# Reading a nanobody interface, mutation by mutation

The target, a glyoxalase/fosfomycin resistance/dioxygenase domain-containing protein: MDFSFIAGFGPIGTVDSTSHDFWAGALGIPFEEAAPRYFHTEEVAGARAFAIWPLDQAAEATFGTPEWPADRPVPQAWIEFDVASPEAVAPAVEELRAKGLEILVEAHEEPWGQTTSRLQSPEGLLVGVSHTPWMHEPG

The starting nanobody: QLQLVESGGGLVQAGGSLRLSCTASGSIELMGWFRQGPGKEREFVAVISWKEGDTYYVDSVKGRFTISRDNAKNTLYLQMNSLKSEDTAVYYCAARVGFPNPYEYWGKGTRVTVSS

Here is the predicted structure of the unmutated complex.
Amino acid sequence: MDFSFIAGFGPIGTVDSTSHDFWAGALGIPFEEAAPRYFHTEEVAGARAFAIWPLDQAAEATFGTPEWPADRPVPQAWIEFDVASPEAVAPAVEELRAKGLEILVEAHEEPWGQTTSRLQSPEGLLVGVSHTPWMHEPG
Amino acid sequence: QLQLVESGGGLVQAGGSLRLSCTASGSIELMGWFRQGPGKEREFVAVISWKEGDTYYVDSVKGRFTISRDNAKNTLYLQMNSLKSEDTAVYYCAARVGFPNPYEYWGKGTRVTVSS
């Protein structure tokens, strides 16, 4: 599979204000609170988005419940890689499965036009392989 | 909690135009329009990234609809041209927090009826 860019990167945040106090307060990263306890910015180069993603929200997105499974590593960070087209996501997932990797979220089209999939790295990172249409060049 | 209020719906003849507005009570990263036609499921129409202004449209509206925003008024727009009877629906303003986060906010909708 070929990746076009890193669509997003950031820490998996704590339940309390501790993560925000560090990333926004100490480091001065200019977040907006785009949803309750979800802090996001597109002003820091290197990835298209940088965000503090609370663990309960990441668990909901991955497993459909706010509790991270006790038998899986708790991620400290998330990273999302975009492929060149929506049609490239499912083949990418099948390539990873053929290599013996466990897929946590199968390739699927989301209501907003994204195609998303997720797995966990050996380091425990929450990894996405996706296509986010508005991040690709028009045209 | 983010609040979204749509306006601008109404009755219009086929081939006509309407402009929908959605006023947001706060900042957001991604805003868009969805619609639900009679007896149909809600479907995606268009999205704009709030800061960058990048857009994406469903194929059936490309070239006819234009999504835009006014940051000073915290308002999202949908300019709908060359309207067809198939465009008859309740149009919903929606907001989403970045692409990995599943949290969504929805307006109550505004009705658009396209007559032959």
């Amino acid at each position: 599979m070929d990746f076009s860019f890193i669509a997003g990167f950031g820490p998996i945040g704590t339940v309390d204000s501790t993560s925000h106090d560090f990333w926004a307060g100490a480091l001065g990263i200019p977040f907006e609170e785009a949803a309750p306890r979800y802090f996001h910015t597109e002003e820091v180069a290197g990835a298209r988005a940088f965000a503090i993603w609370p663990l309960d929200q990441a668990a909901e997105a991955t497993f459909g419940t706010p509790e991270w499974p006790a038998d899986r590593p708790v991620p400290q960070a998330w990273i999302e890689f975009d492929v060149a087209s929506p049609e490239a996501v499912a083949p990418a997932v099948e390539e990873l499965r053929a290599k013996g990797l466990e897929i946590l979220v199968e390739a699927h089209e989301e209501p907003w036009g994204q195609t998303t999939s997720r797995l966990q790295s050996p380091e425990g990172l929450l990894v996405g392989v996706s296509h986010t249409p508005w991040m690709h060049e028009p045209g | 909690q983010l609040q979204l209020v749509e306006s601008g719906g109404g009755l219009v003849q086929a081939g006509g135009s309407l402009r929908l507005s959605c006023t947001a009570s706060g900042s957001i990263e991604l805003m868009g329009w969805f619609r639900q036609g009679p007896g149909k499921e809600r479907e995606f129409v268009a999205v704009i990234s709030w800061k960058e202004g990048d857009t994406y449209y469903v194929d059936s509206v490309k070239g006819r609809f234009t999504i835009s925003r006014d940051n000073a008024k915290n308002t999202l727009y949908l300019q709908m041209n060359s309207l067809k009877s198939e465009d008859t629906a309740v149009y919903y303003c929606a907001a989403r927090v970045g692409f990995p986060n599943p949290y969504e906010y929805w307006g109550k909708g505004t009705r658009v009826t396209v007559s032959s």

The target site combines aromatic residues (Y38, W53, W78, W112, W134), small alanines (A34, A35) and acids (E32, E42, E43). Below, residues belong to the binder unless marked as the target's. Numbering runs sequentially along each chain, following no antibody scheme.

Every structure and binding outcome here is a computational prediction, not a measurement. Each trial modifies the best design so far and is compared with it.

## Trial 1

Q: L30 rests against target W112 and W134, and V97 against target A34, A35 and Y38. What do L30→N and V97→M do together?

A: The variant is expected to be a weaker binder and is dropped. Neither new residue can be placed reliably, so contacts offer no explanation.

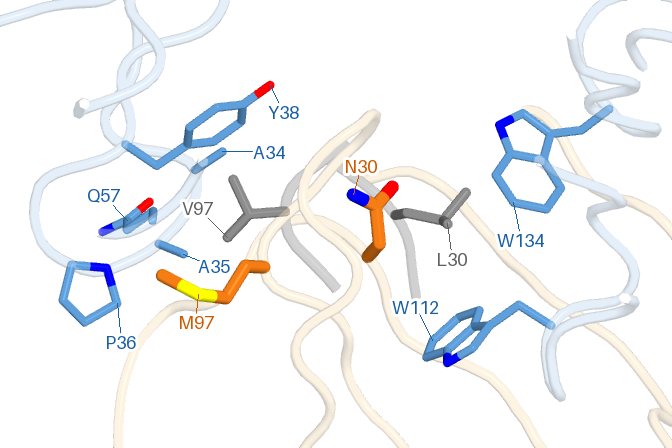
L30→N and V97→M (old side chains gray, new orange), with target residues including A34, Y38, W112 and W134 in blue. Throughout, dashed lines are the polar contacts of just the one model drawn; only those that persist from model to model count as bonds in the text.

## Trial 2

Q: D54 lies against target W134. How does D54→G fare?

A: A stronger binder is expected, and G54 is kept. Glycine only grazes target W134 and E137 through G139, while Y56 gains target G113. Removing an acid near target E137 may relieve repulsion.

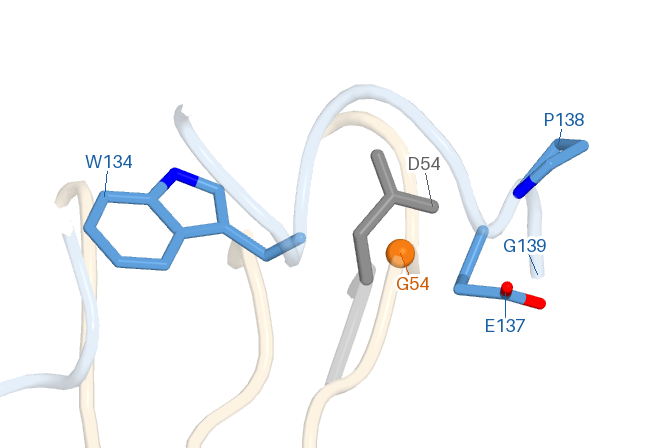
D54→G beside target W134, E137, P138 and G139.

## Trial 3

Q: Y103 touches target A35 and P36. What follows from Y103→V?

A: Predicted binding is about the same, so Y103 stays. Valine reaches only target A35, suggesting that the ring adds little.

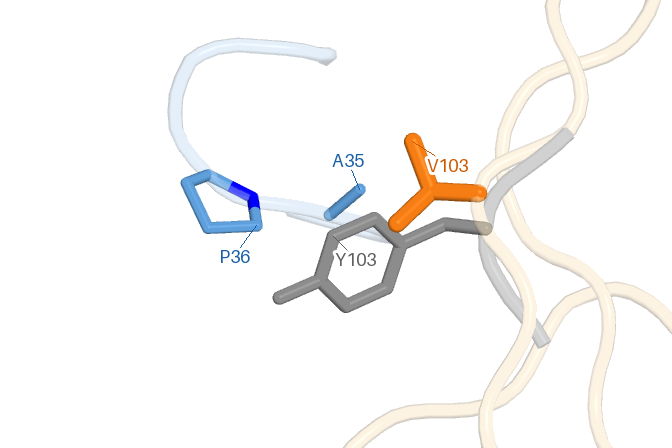
Y103→V with target A35 and P36.

## Trial 4

Q: E29 contacts and hydrogen-bonds to target H40. What about E29→Y?

A: This is expected to be a much stronger binder, and Y29 carries forward. Tyrosine meets target H40 and E42 and hydrogen-bonds to target W134, which S49 now also touches. The ring probably fills the space better while removing a negative charge near target E42.

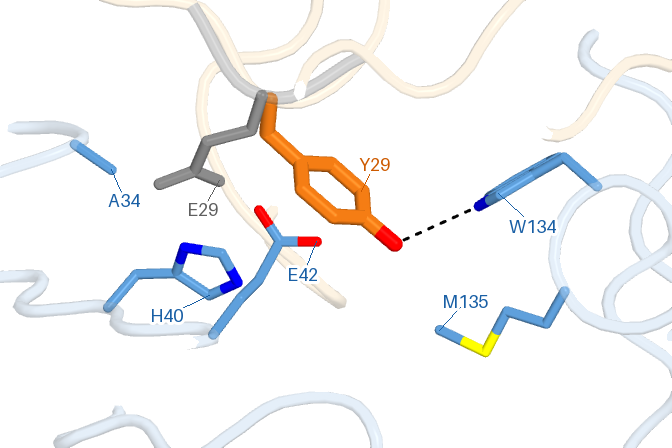
E29→Y among target H40, E42 and W134.

## Trial 5

Q: R96 leans on target loop residue W112. How does R96→F compare?

A: A much weaker binder is expected, so R96 stays. Phenylalanine still touches target W112, but V47 loses that contact. Positive charge may matter here, close to the target's E110 and W112 ring.

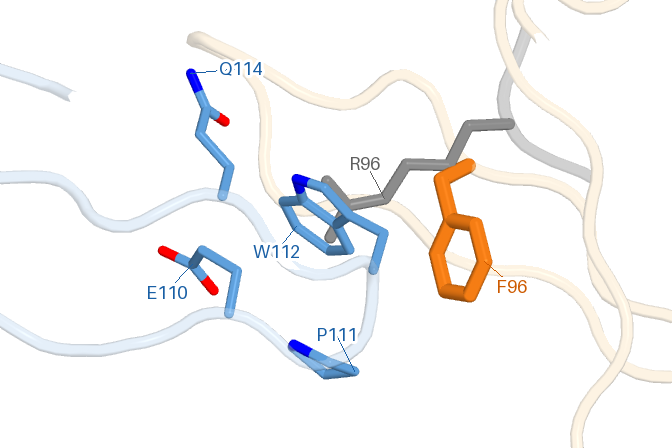
R96→F near target E110, W112 and Q114.

## Trial 6

Q: S27 hydrogen-bonds to target strand residue E32. What does S27→R do?

A: The design is expected to be a much weaker binder and is set aside. Arginine forms a salt bridge with target E32, but Y29 loses its hydrogen bond to target W134 and bonds to the backbone of target H40. The new charge pair may come at the cost of shifting Y29.

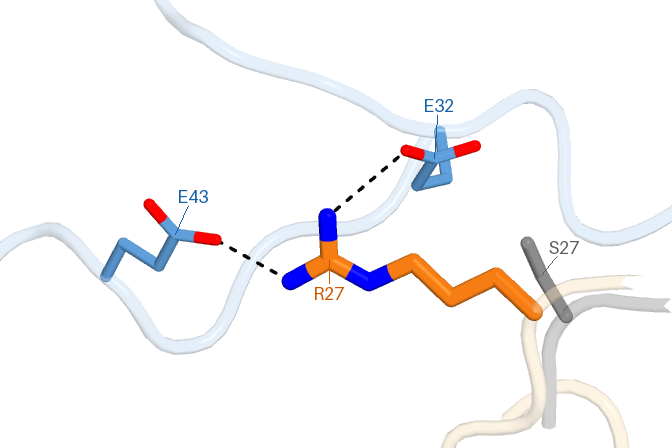
S27→R with target E32 and E43.

## Trial 7

Q: Y103 still sits on target A35 and P36. How does Y103→L fare?

A: An equally strong binder is expected, more or less, and Y103 remains. Like valine, leucine keeps only target A35, so contact with target P36 seems dispensable.

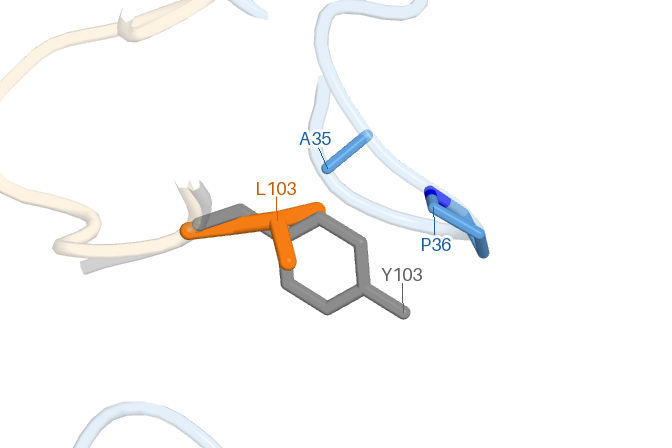
Y103→L beside target A35 and P36.

## Trial 8

Q: R96 contacts target W112, and V97 contacts target A34 and A35. What comes of R96→K with V97→T?

A: The pair is expected to give a stronger binder, and both are kept. Lysine preserves the charge and the contact with target W112, while threonine hydrogen-bonds to the backbone of target A34. That bond may help, but neither mutation is tested alone.

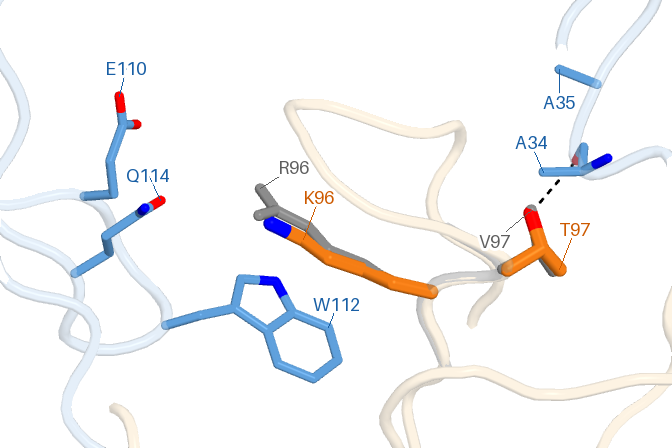
R96→K and V97→T with target A34, A35, E110 and W112.

## Trial 9

Q: T55 only brushes target P133, W134 and E137. What is the effect of T55→Q?

A: Expected binding is essentially unchanged, so T55 stays. Glutamine skims the same residues, probably too lightly to matter.

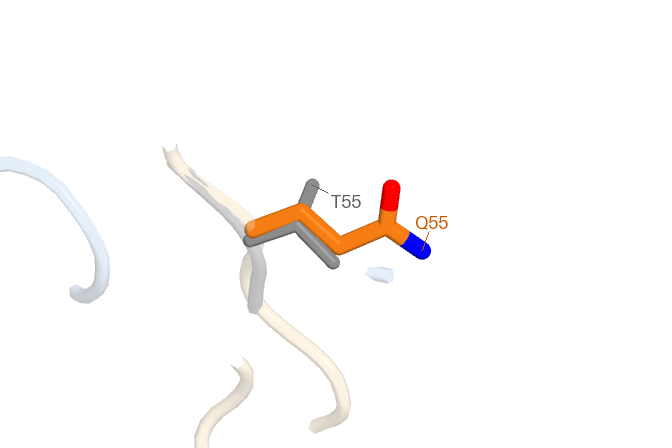
T55→Q, with no target residue close enough to draw.

## Trial 10

Q: G54 grazes target W134, E137 and G139, and G98 grazes target A34, Y38 and H40. What happens with G54→D and G98→P?

A: The result is expected to be a much weaker binder, and both glycines stay. Proline settles against its three target neighbors and makes a backbone hydrogen bond to target Y38, while D54 makes little contact. However, Y29 loses target E42 and W134. Proline may reshape its loop, and D54 undoes the favorable change of trial 2, but their shares cannot be separated.

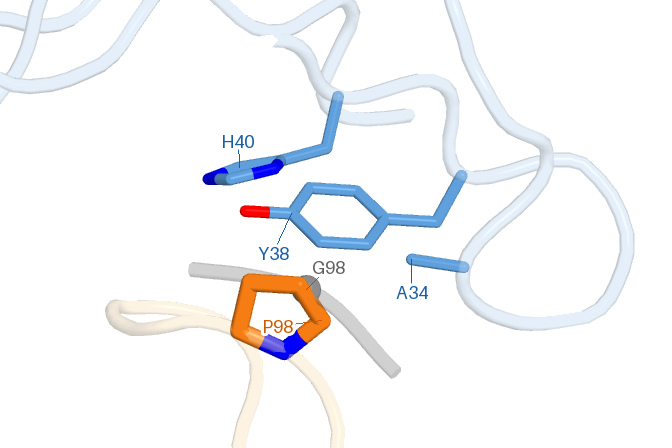
G98→P with target A34, Y38 and H40.

## Trial 11

Q: What does Y103→K do where tyrosine meets target A35 and P36?

A: It is expected to give a comparable binder and is not adopted. Lysine hardly reaches target A35, again suggesting that packing here contributes little.

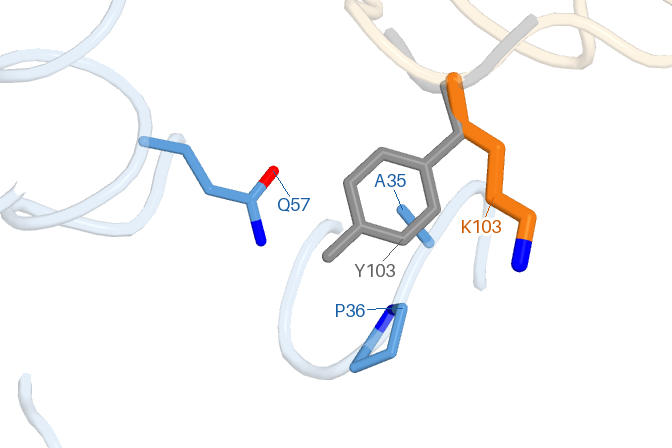
Y103→K near target A35, P36 and Q57.

## Trial 12

Q: L30 touches target W112 and W134. How does L30→W compare?

A: Tryptophan is expected to make a much weaker binder, so L30 stays. It contacts target Q114, T132, W134 and M135 but gives up target W112, and Y29 loses its hold on target W134. The bulky ring probably displaces its neighbor.

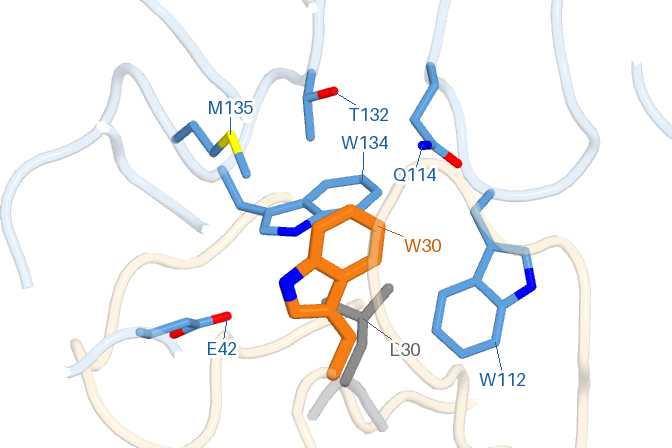
L30→W among target W112, Q114, T132, W134 and M135.

## Trial 13

Q: F99 contacts target A7, A49, E80, W134 and M135, and its backbone hydrogen-bonds to target Y38. What follows from F99→S?

A: A much weaker binder is predicted, and F99 is retained. Serine keeps only the backbone bond, probably leaving the ring's largely nonpolar pocket empty.

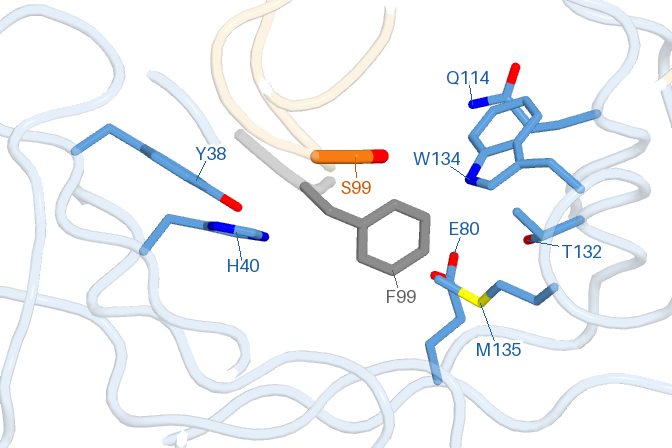
F99→S with target Y38, E80, W134 and M135.

## Trial 14

Q: Y103→D replaces the ring on target A35 and P36 with an acid. What is the result?

A: The binder is expected to be about as strong, so Y103 remains. Aspartate scarcely touches either residue, and the position appears to tolerate either charge.

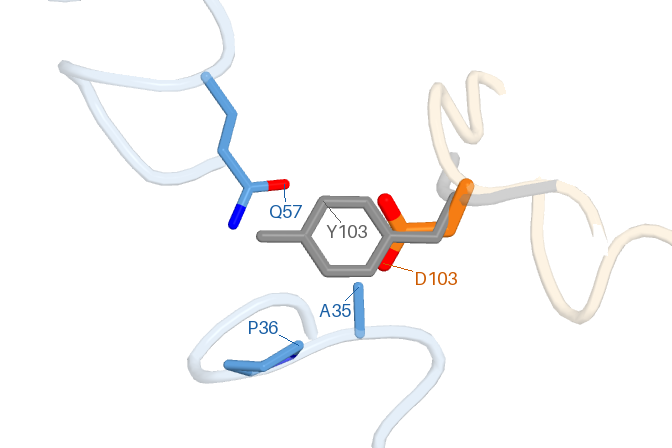
Y103→D near target A35, P36 and Q57.

## Trial 15

Q: Y29 contacts target H40, E42 and W134, hydrogen-bonding to the last. P100 rests on target W53 and W78, with a backbone hydrogen bond to target Y38. What do Y29→I and P100→M do?

A: Together they are expected to give a much weaker binder, and neither is kept. Isoleucine touches target A34 and H40, and methionine touches target Y38, W53 and W78. Both hydrogen bonds disappear, and K51 lets go of target E42. Either mutation could be responsible.

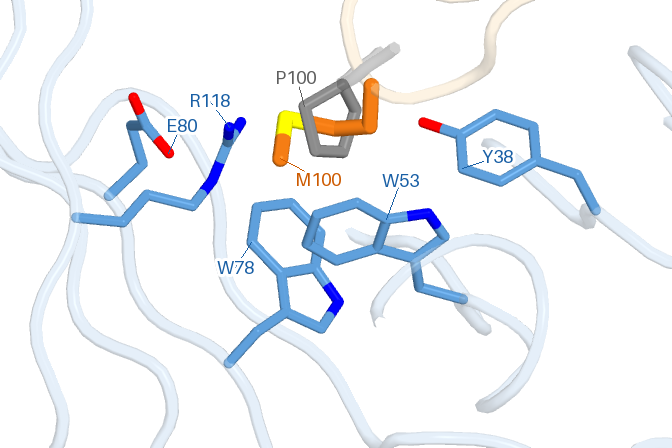
P100→M among target Y38, W53 and W78.

## Trial 16

Q: A94 and E104 both touch target W112, and E104 hydrogen-bonds to it. How do A94→V and E104→W fare?

A: This variant is expected to be a weaker binder and is dropped. W104 touches target W112 without the hydrogen bond, V94 has no consistent contact, and L30, F34 and V47 all lose target W112. The added bulk may disturb the fit around that ring.

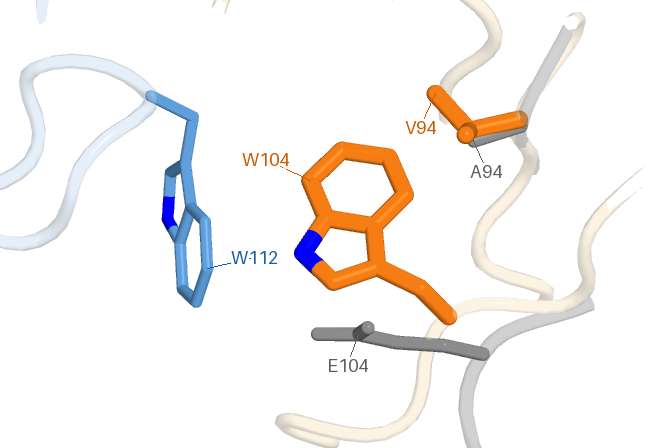
A94→V and E104→W around target W112.

## Trial 17

Q: L30 lies against target W112 and W134. What does L30→Y do?

A: A weaker binder is expected, so leucine stays. Tyrosine contacts target H40 and W134 and hydrogen-bonds to target E42, but leaves target W112. Y29 loses target W134, as it does with L30→W, again suggesting crowding.

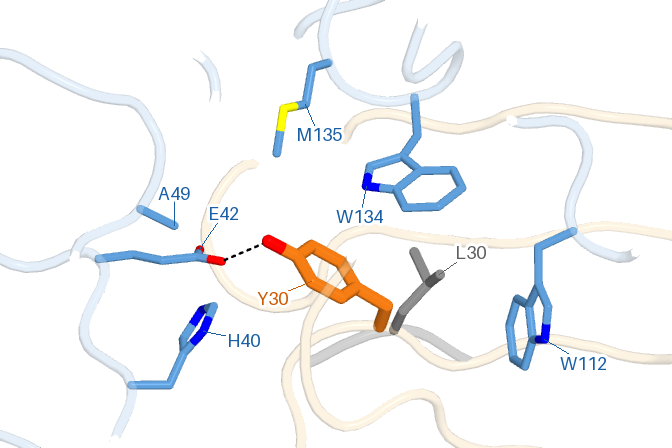
L30→Y with target H40, E42, W112 and W134.

## The best design overall

With E29→Y, D54→G, R96→K and V97→T, the best design is expected to be a much stronger binder than the start, and its interface is predicted with confidence.

Its sequence: QLQLVESGGGLVQAGGSLRLSCTASGSIYLMGWFRQGPGKEREFVAVISWKEGGTYYVDSVKGRFTISRDNAKNTLYLQMNSLKSEDTAVYYCAAKTGFPNPYEYWGKGTRVTVSS

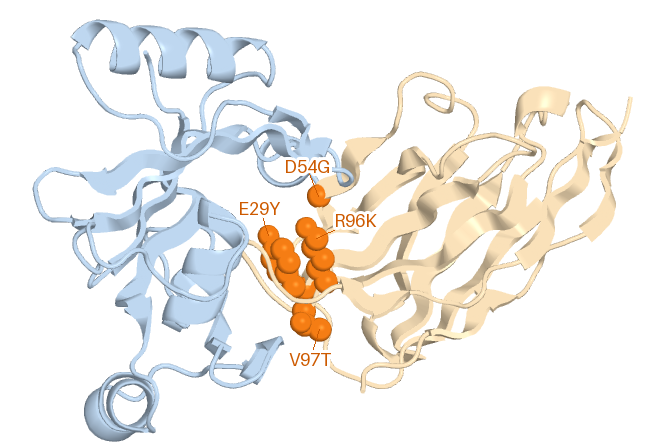
The whole complex, with the target pale blue, the binder pale orange and side chains that differ from the start as orange spheres.

## What this target wants

The predictions favor a close fit around two target tryptophans. Target W112 is surrounded by L30, F34, F44, V47, A94, K96 and E104, while target W134 meets Y29, L30, S49 and F99.

The preferred side chains are a hydrogen-bonding aromatic at 29, a medium aliphatic at 30, glycine at 54, a positive charge at 96 and a nonpolar ring at 99. T97 and P100 add hydrogen bonds to target strand residues A34 and Y38, though both positions are tested only in paired mutations. Position 103 tolerates varied chemistry, and 55 accepts glutamine.

The predictions disfavor acids at 29 and 54, arginine at 27, aromatics at 30, phenylalanine at 96, serine at 99, and combined bulk at 94 and 104. Be wary of any new contact, even a salt bridge, that costs Y29 its hydrogen bond to target W134.